# Mutating a nanobody against a Polynucleobacter response regulator

The target is a DNA-binding response regulator from Polynucleobacter.

Target sequence: MHSVSLLIVDDHPVYRDALHQFLTRKFFSSGNQVFSANSITEGLQIVRSQKSSWIILLDLLIPDSENQLFGIKEFKKLDEVVAIAAISGLEEENLEKECLEAGCSIFIPKSSDTSYIYESLCNLMGLSSENSKLEPLTDRQKQILTHISNGDSNKMIAYSLNISEQTVKIHLGDIFKKIKVFNRTQAVIKAKENGWV

Starting nanobody, numbered sequentially along its chain: DVQLVESGGGLVQAGGSLRLSCAASGFTFITDIEYWGRQAPGKGREWVSGILVSDGETAYASSVKGRFTISRDNAKNTLYLQMNNLKPEDTALYYCARSVRVPTTGSRYAYWGQGTQVTVSS

Backbone model:
Amino acid sequence: MHSVSLLIVDDHPVYRDALHQFLTRKFFSSGNQVFSANSITEGLQIVRSQKSSWIILLDLLIPDSENQLFGIKEFKKLDEVVAIAAISGLEEENLEKECLEAGCSIFIPKSSDTSYIYESLCNLMGLSSENSKLEPLTDRQKQILTHISNGDSNKMIAYSLNISEQTVKIHLGDIFKKIKVFNRTQAVIKAKENGWV
Amino acid sequence: DVQLVESGGGLVQAGGSLRLSCAASGFTFITDIEYWGRQAPGKGREWVSGILVSDGETAYASSVKGRFTISRDNAKNTLYLQMNNLKPEDTALYYCARSVRVPTTGSRYAYWGQGTQVTVSS
């Protein structure tokens, strides 16, 4: 993607400013400009007025949103928006699936560190190398990946493996980082493509 | 009133040089980045070069690296682009821009100039 701009839409000023400064530094040498808005309304105005192709980093808990999917649907209407990354502090079981179905490209937990957010955006933009060597999955990680490929919930996986649900979440986070995916759906696709399951 | 005014464009033969200027006025907000972009006929906008205000770090698109040099004159509030060894594919409308922070909202966006035409013949 040539001339791609990033727009952070988040009403939390400390988080928004910190993320903006971090991403500005990281994307400076590649020429990807970083913008920010404190509302969906302002974000839409920026996209319409600042000629570019856009990736939107959208906080789902923003005050001018009618529901968790509102911003995704509104930004998706704009042809200049090429991708939407949903960022959420919510841990609702179906939220990620609903966001992807509504048209977002990736779902990022707001608890993620800034390096994970940067790597996620690079993959979305196609800036990361396809030829990066992946570390081998452990037997435990393969077991968990097989469970999610079968549609098993974290509770079902925890029961099957005789571990806590929190431990399952930690393993999933580690798996996602290791195989360079951003969500459960992408993990299943990549596992099937590579024959890991 | 915030203004960015480009000048220095024109017609030049391949292999030639031009120096673009961008005079800025009316800015009271914090500027994060000053940069040049260009738009060739029938093409989308392309980022050309930028300078990070905080430490003066510069960056260039691969298509212009080694031929173009970005610089600032703080006293004149002016951004420059020295363009050497120009090629026909450098023909475009060249824009300067600033990324700024709005103090009251923390929102960040860019101001753009109108652009100055550069045409490289043969």
């Amino acid at each position: 993607m040539h001339s791609v701009s990033l727009l952070i839409v988040d009403d939390h000023p400390v988080y928004r400013d910190a993320l903006h400064q971090f991403l500005t530094r990281k994307f400076f040498s590649s020429g990807n400009q970083v913008f920010s808005a404190n509302s969906i309304t302002e974000g839409l105005q920026i996209v319409r007025s600042q000629k570019s192709s856009w990736i939107i980093l959208l906080d789902l808990l923003i005050p001018d949103s009618e529901n968790q999917l509102f911003g995704i649907k509104e930004f998706k209407k704009l042809d200049e928006v090429v991708a939407i990354a949903a960022i959420s502090g919510l841990e609702e079981e179906n939220l990620e699936k609903e966001c992807l179905e509504a048209g977002c490209s990736i779902f990022i937990p707001k608890s993620s560190d800034t390096s994970y957010i940067y790597e996620s955006l690079c993959n979305l933009m196609g800036l990361s190398s396809e030829n990066s060597k992946l570390e081998p999955l452990t037997d435990r990680q393969k077991q968990i990946l097989t469970h999610i490929s079968n549609g098993d919930s974290n509770k079902m996986i925890a029961y099957s493996l005789n571990i806590s649900e929190q431990t399952v979440k930690i393993h999933l986070g580690d798996i996602f980082k290791k195989i360079k995916v951003f969500n459960r759906t992408q993990a299943v696709i990549k596992a099937k493509e590579n024959g890991w399951v | 009133d915030v203004q960015l005014v480009e000048s220095g464009g024109g017609l030049v033969q391949a292999g030639g040089s031009l120096r673009l200027s961008c005079a800025a006025s009316g800015f009271t907000f914090i500027t994060d980045i000053e940069y040049w972009g260009r738009q060739a006929p029938g093409k989308g906008r392309e980022w050309v070069s930028g300078i990070l205000v905080s430490d003066g770090e510069t960056a260039y698109a691969s298509s212009v690296k080694g031929r173009f040099t970005i610089s600032r004159d703080n006293a004149k509030n002016t951004l420059y682009l020295q363009m050497n060894n120009l090629k026909p594919e450098d023909t475009a409308l060249y824009y300067c821009a600033r990324s700024v922070r709005v103090p009251t909202t923390g929102s960040r966006y860019a101001y753009w100039g109108q652009g100055t035409q550069v045409t490289v013949s043969s």

All structures and outcomes here are computed predictions, not measurements.

## Variant 1

Problem: Assuming a binder with serine 107 to isoleucine and arginine 108 to glutamine were built, would it beat the parent sequence (the best design so far)?

Solution: Probably not; it is predicted to fall short. In the parent's CDR3, Ser107 hydrogen-bonds to target Glu42, while Arg108 forms a salt bridge with target Asp17 and hydrogen-bonds to target His20 and Ser36. The variant cannot be placed reliably, and neither mutation can be blamed alone.

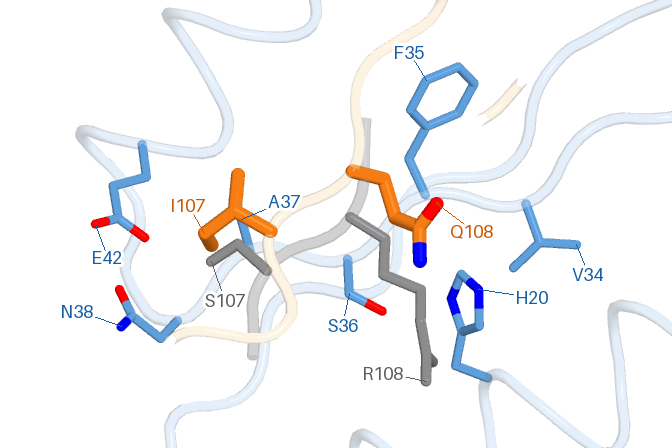
Serine 107 to isoleucine and arginine 108 to glutamine near target His20, Ser36 and Glu42, with old side chains gray, new ones orange and target residues blue. The close-ups each come from a single predicted structure, whose polar contacts are dashed; the text counts only contacts that most of the models share.

## Variant 2

Problem: What does serine 107 to isoleucine alone do to the binder's interaction with the target?

Solution: It greatly loosens the predicted interaction, leaving no dependable pose. Isoleucine is bulkier and has no hydroxyl to offer target Glu42, which suggests that this site suits a small polar residue.

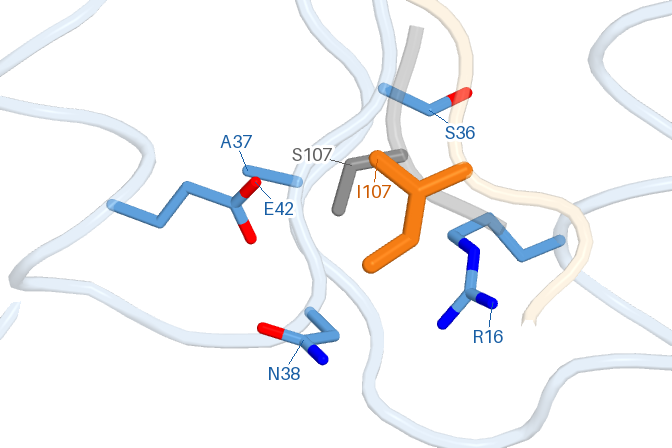
Serine 107 to isoleucine near target Asn38 and Glu42.

## Variant 3

Problem: Were the binder to carry glycine 106 to glutamine and serine 107 to phenylalanine, how would it fare?

Solution: Likely far worse than the parent sequence. Binder Gly106 only grazes target Arg16 and Ser36, but may give CDR3 useful flexibility, and phenylalanine cannot replace serine's hydrogen bond to target Glu42. Without a trustworthy pose, either explanation is tentative.

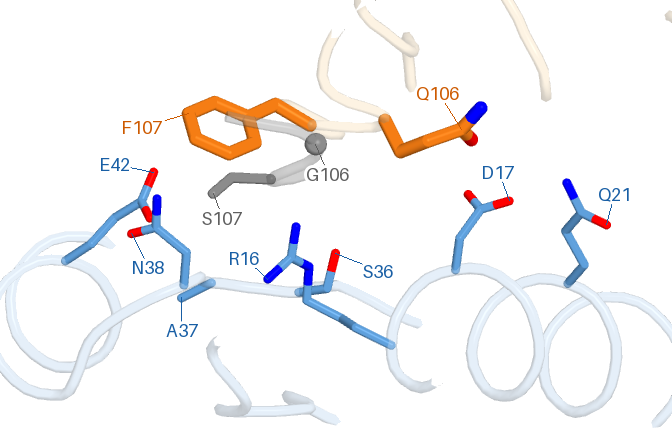
Glycine 106 to glutamine and serine 107 to phenylalanine, laid onto the parent's pose near target Arg16, Ser36 and Glu42.

## Variant 4

Problem: Would a binder with tyrosine 35 to serine and alanine 59 to methionine outdo the parent sequence?

Solution: Probably not; it is predicted to fall far short. In the parent, Tyr35 in CDR1 rests against target Gln33, and Ala59 in CDR2 against target Phe28 and Ser29. Serine may leave a gap, or methionine may crowd its neighbors, but the variant's placement is too uncertain to tell.

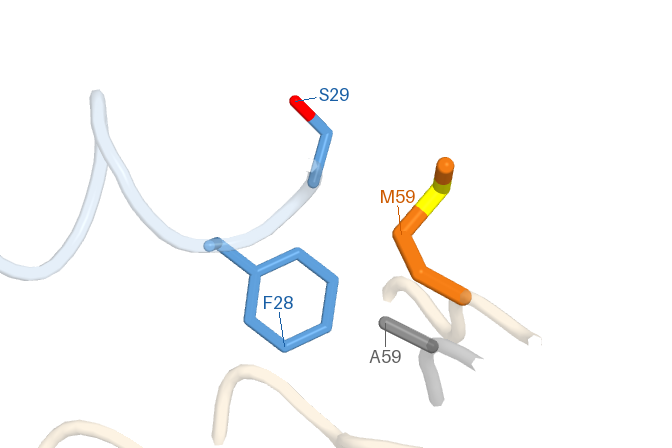
Alanine 59 to methionine beside target Phe28 and Ser29.

## Variant 5

Problem: How does aspartate 32 to glutamate, in the binder's CDR1, affect the interaction?

Solution: It tightens the modelled interaction and joins the parent sequence. Glutamate carries the same charge on a longer arm, yet either residue only brushes target His20. Elsewhere, binder Gly106 gains a backbone hydrogen bond to target Ser36, while binder Ile33 loses its packing with target Phe28 and binder Arg101 its salt bridge with target Asp17. These mixed changes do not clearly explain the gain.

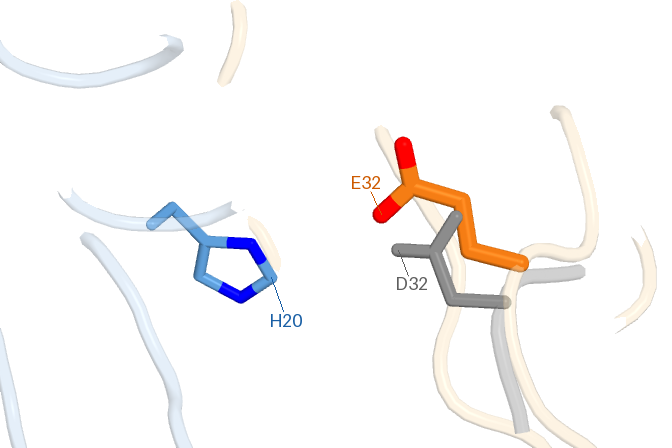
Aspartate 32 to glutamate beside target His20.

## Variant 6

Problem: How would the binder fare with glycine 106 to aspartate and alanine 110 to leucine?

Solution: Likely much worse than the parent sequence. In the parent's CDR3, the Gly106 backbone hydrogen-bonds to target Ser36, and Ala110 lies against target Phe35. Larger side chains may not fit, although no convincing complex emerges and the mutations' effects cannot be separated.

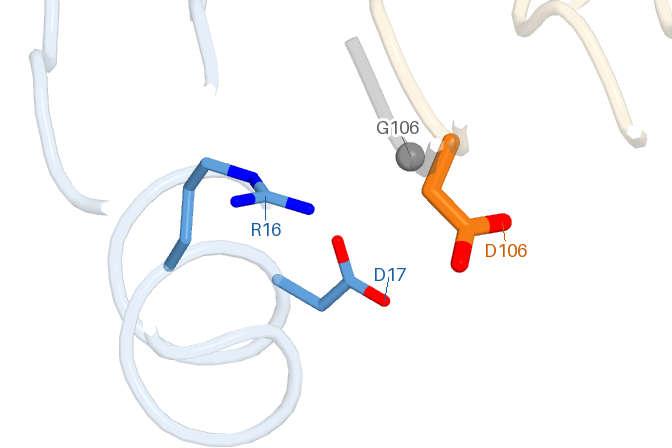
Glycine 106 to aspartate, laid onto the parent's pose near target Arg16 and Asp17.

## Variant 7

Problem: If built, would a binder with arginine 108 to lysine beat the parent sequence?

Solution: Probably not; weaker binding is predicted. Lysine keeps the positive charge, the packing with target His20 and the backbone pairing with target Ser36. It gives up the salt bridge to target Asp17, the hydrogen bond to His20 and the packing with target Phe35 and Ser36. Binder Ile33 also slips off target Thr24. Charge alone seems unable to stand in for arginine's broad, flat tip.

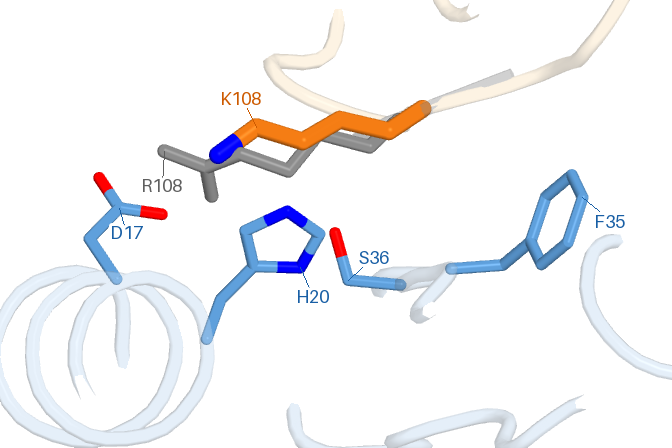
Arginine 108 to lysine among target Asp17, His20, Phe35 and Ser36.

## Variant 8

Problem: What do alanine 59 to proline and arginine 108 to tyrosine do to the binder's hold on the target?

Solution: Together they are predicted to loosen it. Binder Pro59 still meets target Phe28 and Ser29. Binder Tyr108 lies against target His20 and Phe35, keeps the backbone pairing with target Ser36, and replaces the salt bridge to target Asp17 with a hydrogen bond. Other contacts are gained and lost, so the interface offers no clear cause.

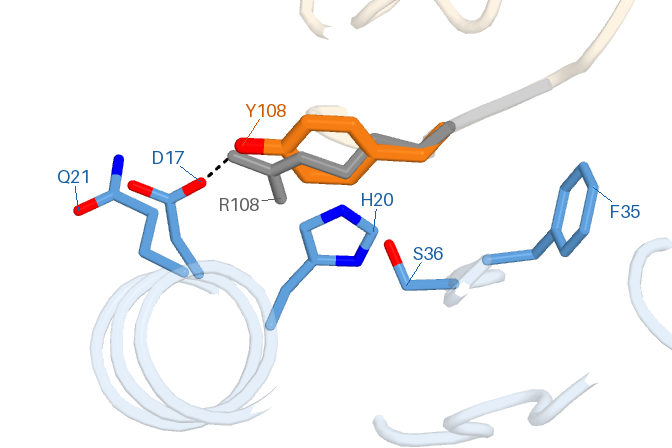
Arginine 108 to tyrosine among target Asp17, His20, Phe35 and Ser36.

## Variant 9

Problem: Were the binder to carry aspartate 55 to serine and serine 107 to phenylalanine, how would it compare?

Solution: Likely far worse than the parent sequence, with no settled binding pose. The mutations remove the CDR2 charge that pairs with target Arg25 and the CDR3 hydroxyl that bonds to target Glu42. Either could matter, although every replacement of binder Ser107 so far accompanies a decline.

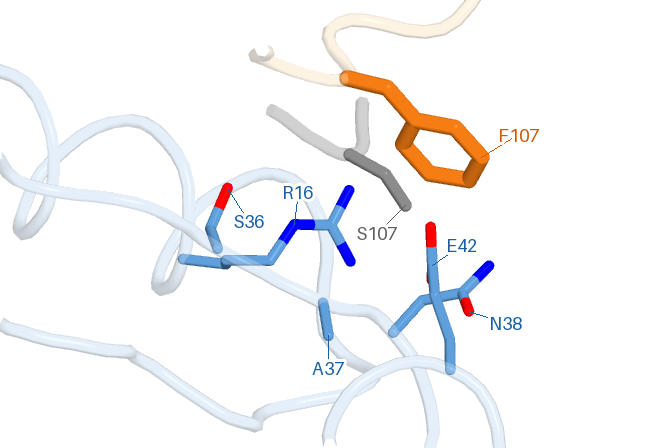
Serine 107 to phenylalanine near target Asn38 and Glu42.

## Variant 10

Problem: Assuming a binder with only arginine 108 to tyrosine added were built, would it beat the parent sequence?

Solution: Most likely, yes; predicted binding improves, and the mutation is carried forward. The ring packs against target His20 and Phe35, and the backbone still pairs with target Ser36, although the salt bridge to target Asp17 is gone. Binder Glu32 now hydrogen-bonds to target His20 and Thr24.

Arginine and tyrosine both reach Phe35 while lysine does not, so flat packing may matter more here than charge. Variant 8 differs only by binder Pro59, which implicates that proline, perhaps through its constrained backbone.

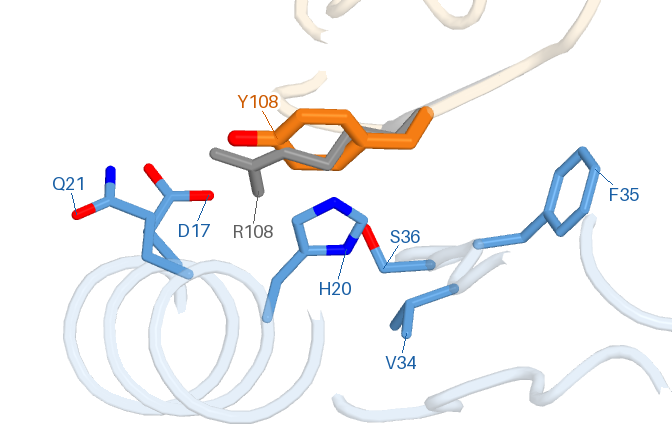
Arginine 108 to tyrosine beside target His20, Phe35 and Ser36.

## Variant 11

Problem: What happens to the interaction with the binder mutations isoleucine 30 to proline and valine 102 to leucine?

Solution: It is predicted to tighten, and both mutations enter the parent sequence. Neither position 30 in CDR1 nor 102 in CDR3 touches the target consistently, before or after. Target Glu42 gains a hydrogen bond from binder Thr105 and loses that from binder Tyr109, while binder Glu32 stops packing against target Thr24. Altered loop shape is a possible cause, but neither mutation can be credited alone.

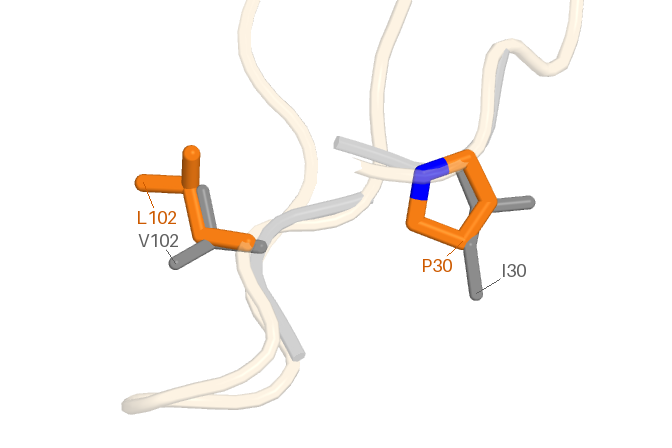
Isoleucine 30 to proline and valine 102 to leucine, with no target residue close enough to draw.

## Variant 12

Problem: How would a binder carrying aspartate 55 to tryptophan fare?

Solution: Likely worse than the parent sequence. Tryptophan leans against target Arg25, where aspartate forms a salt bridge. The large neutral ring apparently does not make up for the lost charge pairing in CDR2.

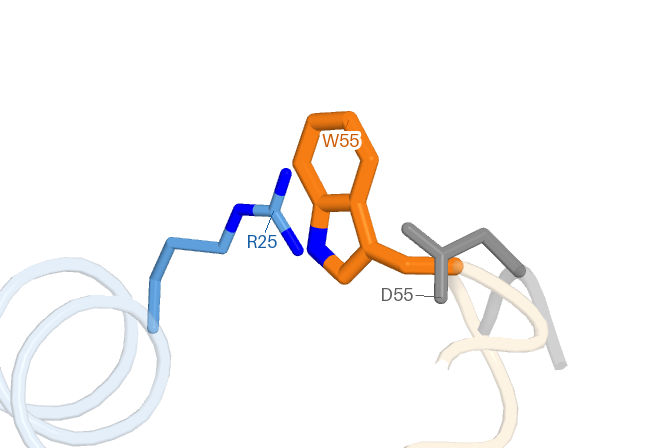
Aspartate 55 to tryptophan beside target Arg25.

## Variant 13

Problem: Would a binder with tyrosine 109 to phenylalanine beat the parent sequence?

Solution: Probably not; they are predicted to be about even, so tyrosine stays. Either CDR3 ring packs against target Ile46, and phenylalanine also meets target Gln50. The hydroxyl appears dispensable at this nonpolar contact.

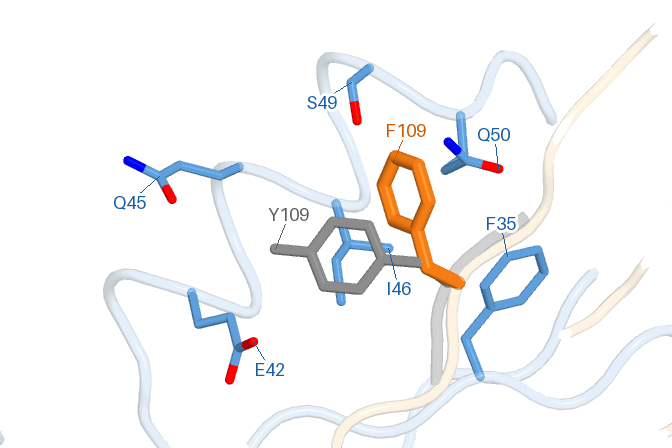
Tyrosine 109 to phenylalanine near target Phe35, Ile46 and Gln50.

## Variant 14

Problem: What does glutamate 32 to valine do to the binder's interaction with the target?

Solution: It loosens the modelled interaction and is not kept. Glutamate hydrogen-bonds to target His20 and Thr24, whereas the short, nonpolar valine hardly reaches Thr24. Binder Thr105 also loses its hydrogen bond to target Glu42. Together with variant 5, this suggests that position 32 benefits from both reach and a polar tip.

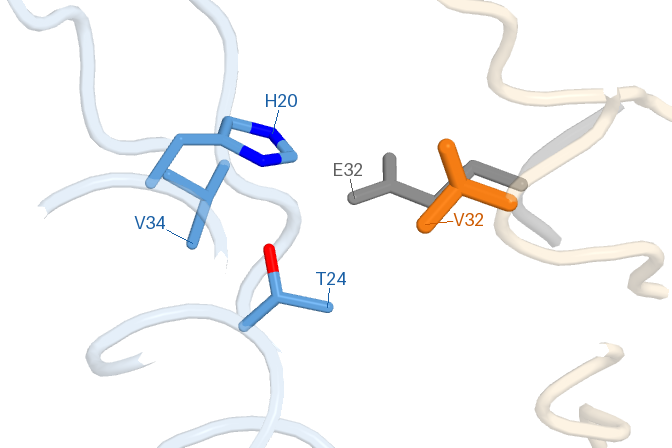
Glutamate 32 to valine near target His20, Thr24 and Val34.

## Variant 15

Problem: Were the binder to carry arginine 101 to lysine and tyrosine 109 to isoleucine, how would it fare?

Solution: Likely better than the parent sequence, so both CDR3 mutations are kept. Binder Lys101 preserves the salt bridge to target Asp17, present again in this parent, and binder Ile109 preserves the nonpolar contact with target Ile46. Binder Ile33 gains packing with target Thr24, while binder Trp112 loses its hydrogen bond to target Gln50. The contacts do not reveal why the pair helps or which mutation matters.

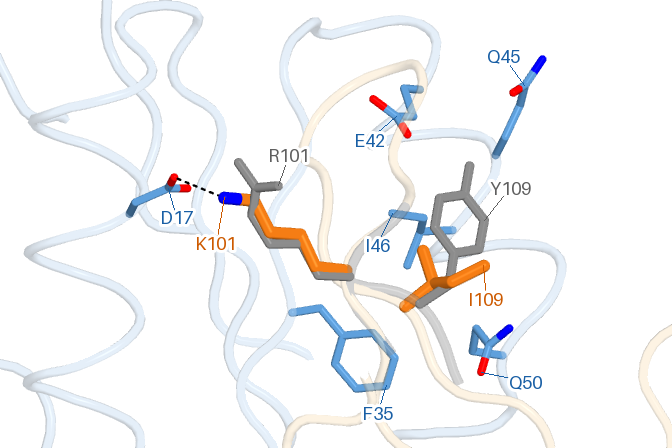
Arginine 101 to lysine and tyrosine 109 to isoleucine, with target Asp17, Phe35 and Ile46.

## Variant 16

Problem: How does serine 54 to lysine, in the binder's CDR2, affect the interaction?

Solution: Nothing notable happens; the predicted interaction holds, and the parent sequence stays. Serine only skims target Arg25 and lysine finds no lasting partner, consistent with a position at the rim of the interface.

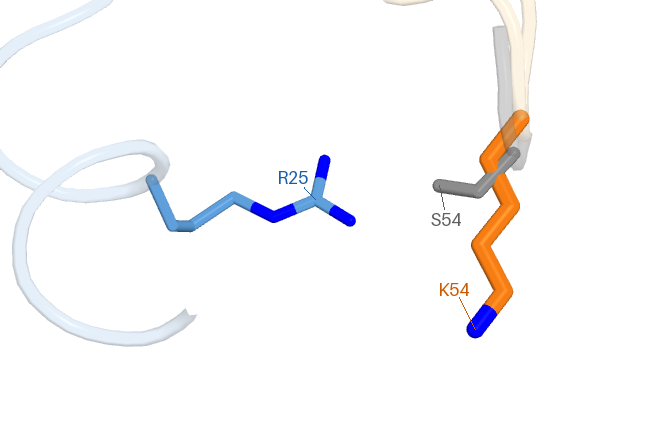
Serine 54 to lysine near target Arg25.

## The resulting design

The best design overall is variant 15: DVQLVESGGGLVQAGGSLRLSCAASGFTFPTEIEYWGRQAPGKGREWVSGILVSDGETAYASSVKGRFTISRDNAKNTLYLQMNNLKPEDTALYYCARSVKLPTTGSYIAYWGQGTQVTVSS

It carries isoleucine 30 to proline, aspartate 32 to glutamate, arginine 101 to lysine, valine 102 to leucine, arginine 108 to tyrosine and tyrosine 109 to isoleucine. It is predicted to bind far better than the starting nanobody, with moderate confidence in the modelled interface.

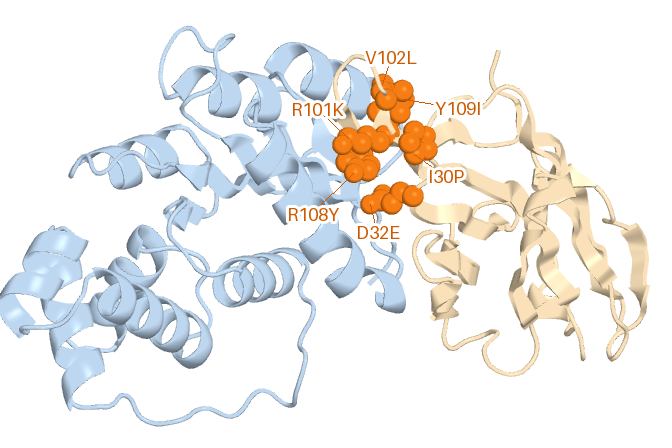
The whole final complex, with the target pale blue, the binder pale orange and side chains that differ from the start as orange spheres.

## What this target wants from a binder

In CDR3, the predictions favor a small hydroxyl side chain at 107 facing target Glu42, and tyrosine at 108, lying against target His20 and Phe35 with its backbone paired to target Ser36. They also favor a nonpolar side chain at binder position 109 against target Ile46, and it need not be aromatic. The best design keeps a positive charge at 101 opposite target Asp17.

In CDR1 and CDR2, the predictions favor glutamate at 32, reaching target His20 and Thr24, and aspartate at 55, which joins binder Glu57 in pairing with target Arg25. Binder Ile33, Leu52 and Ala59 surround target Phe28, and binder Tyr35, Trp47 and Trp112 add packing, though none of these is tested alone.

The predictions argue against bulky nonpolar residues at binder position 107, lysine at 108, valine at 32, tryptophan at 55 and proline at 59. Enlarging binder Gly106 or Ala110, shrinking Tyr35 or placing methionine at 59 also looks risky, although that evidence comes only from paired mutations.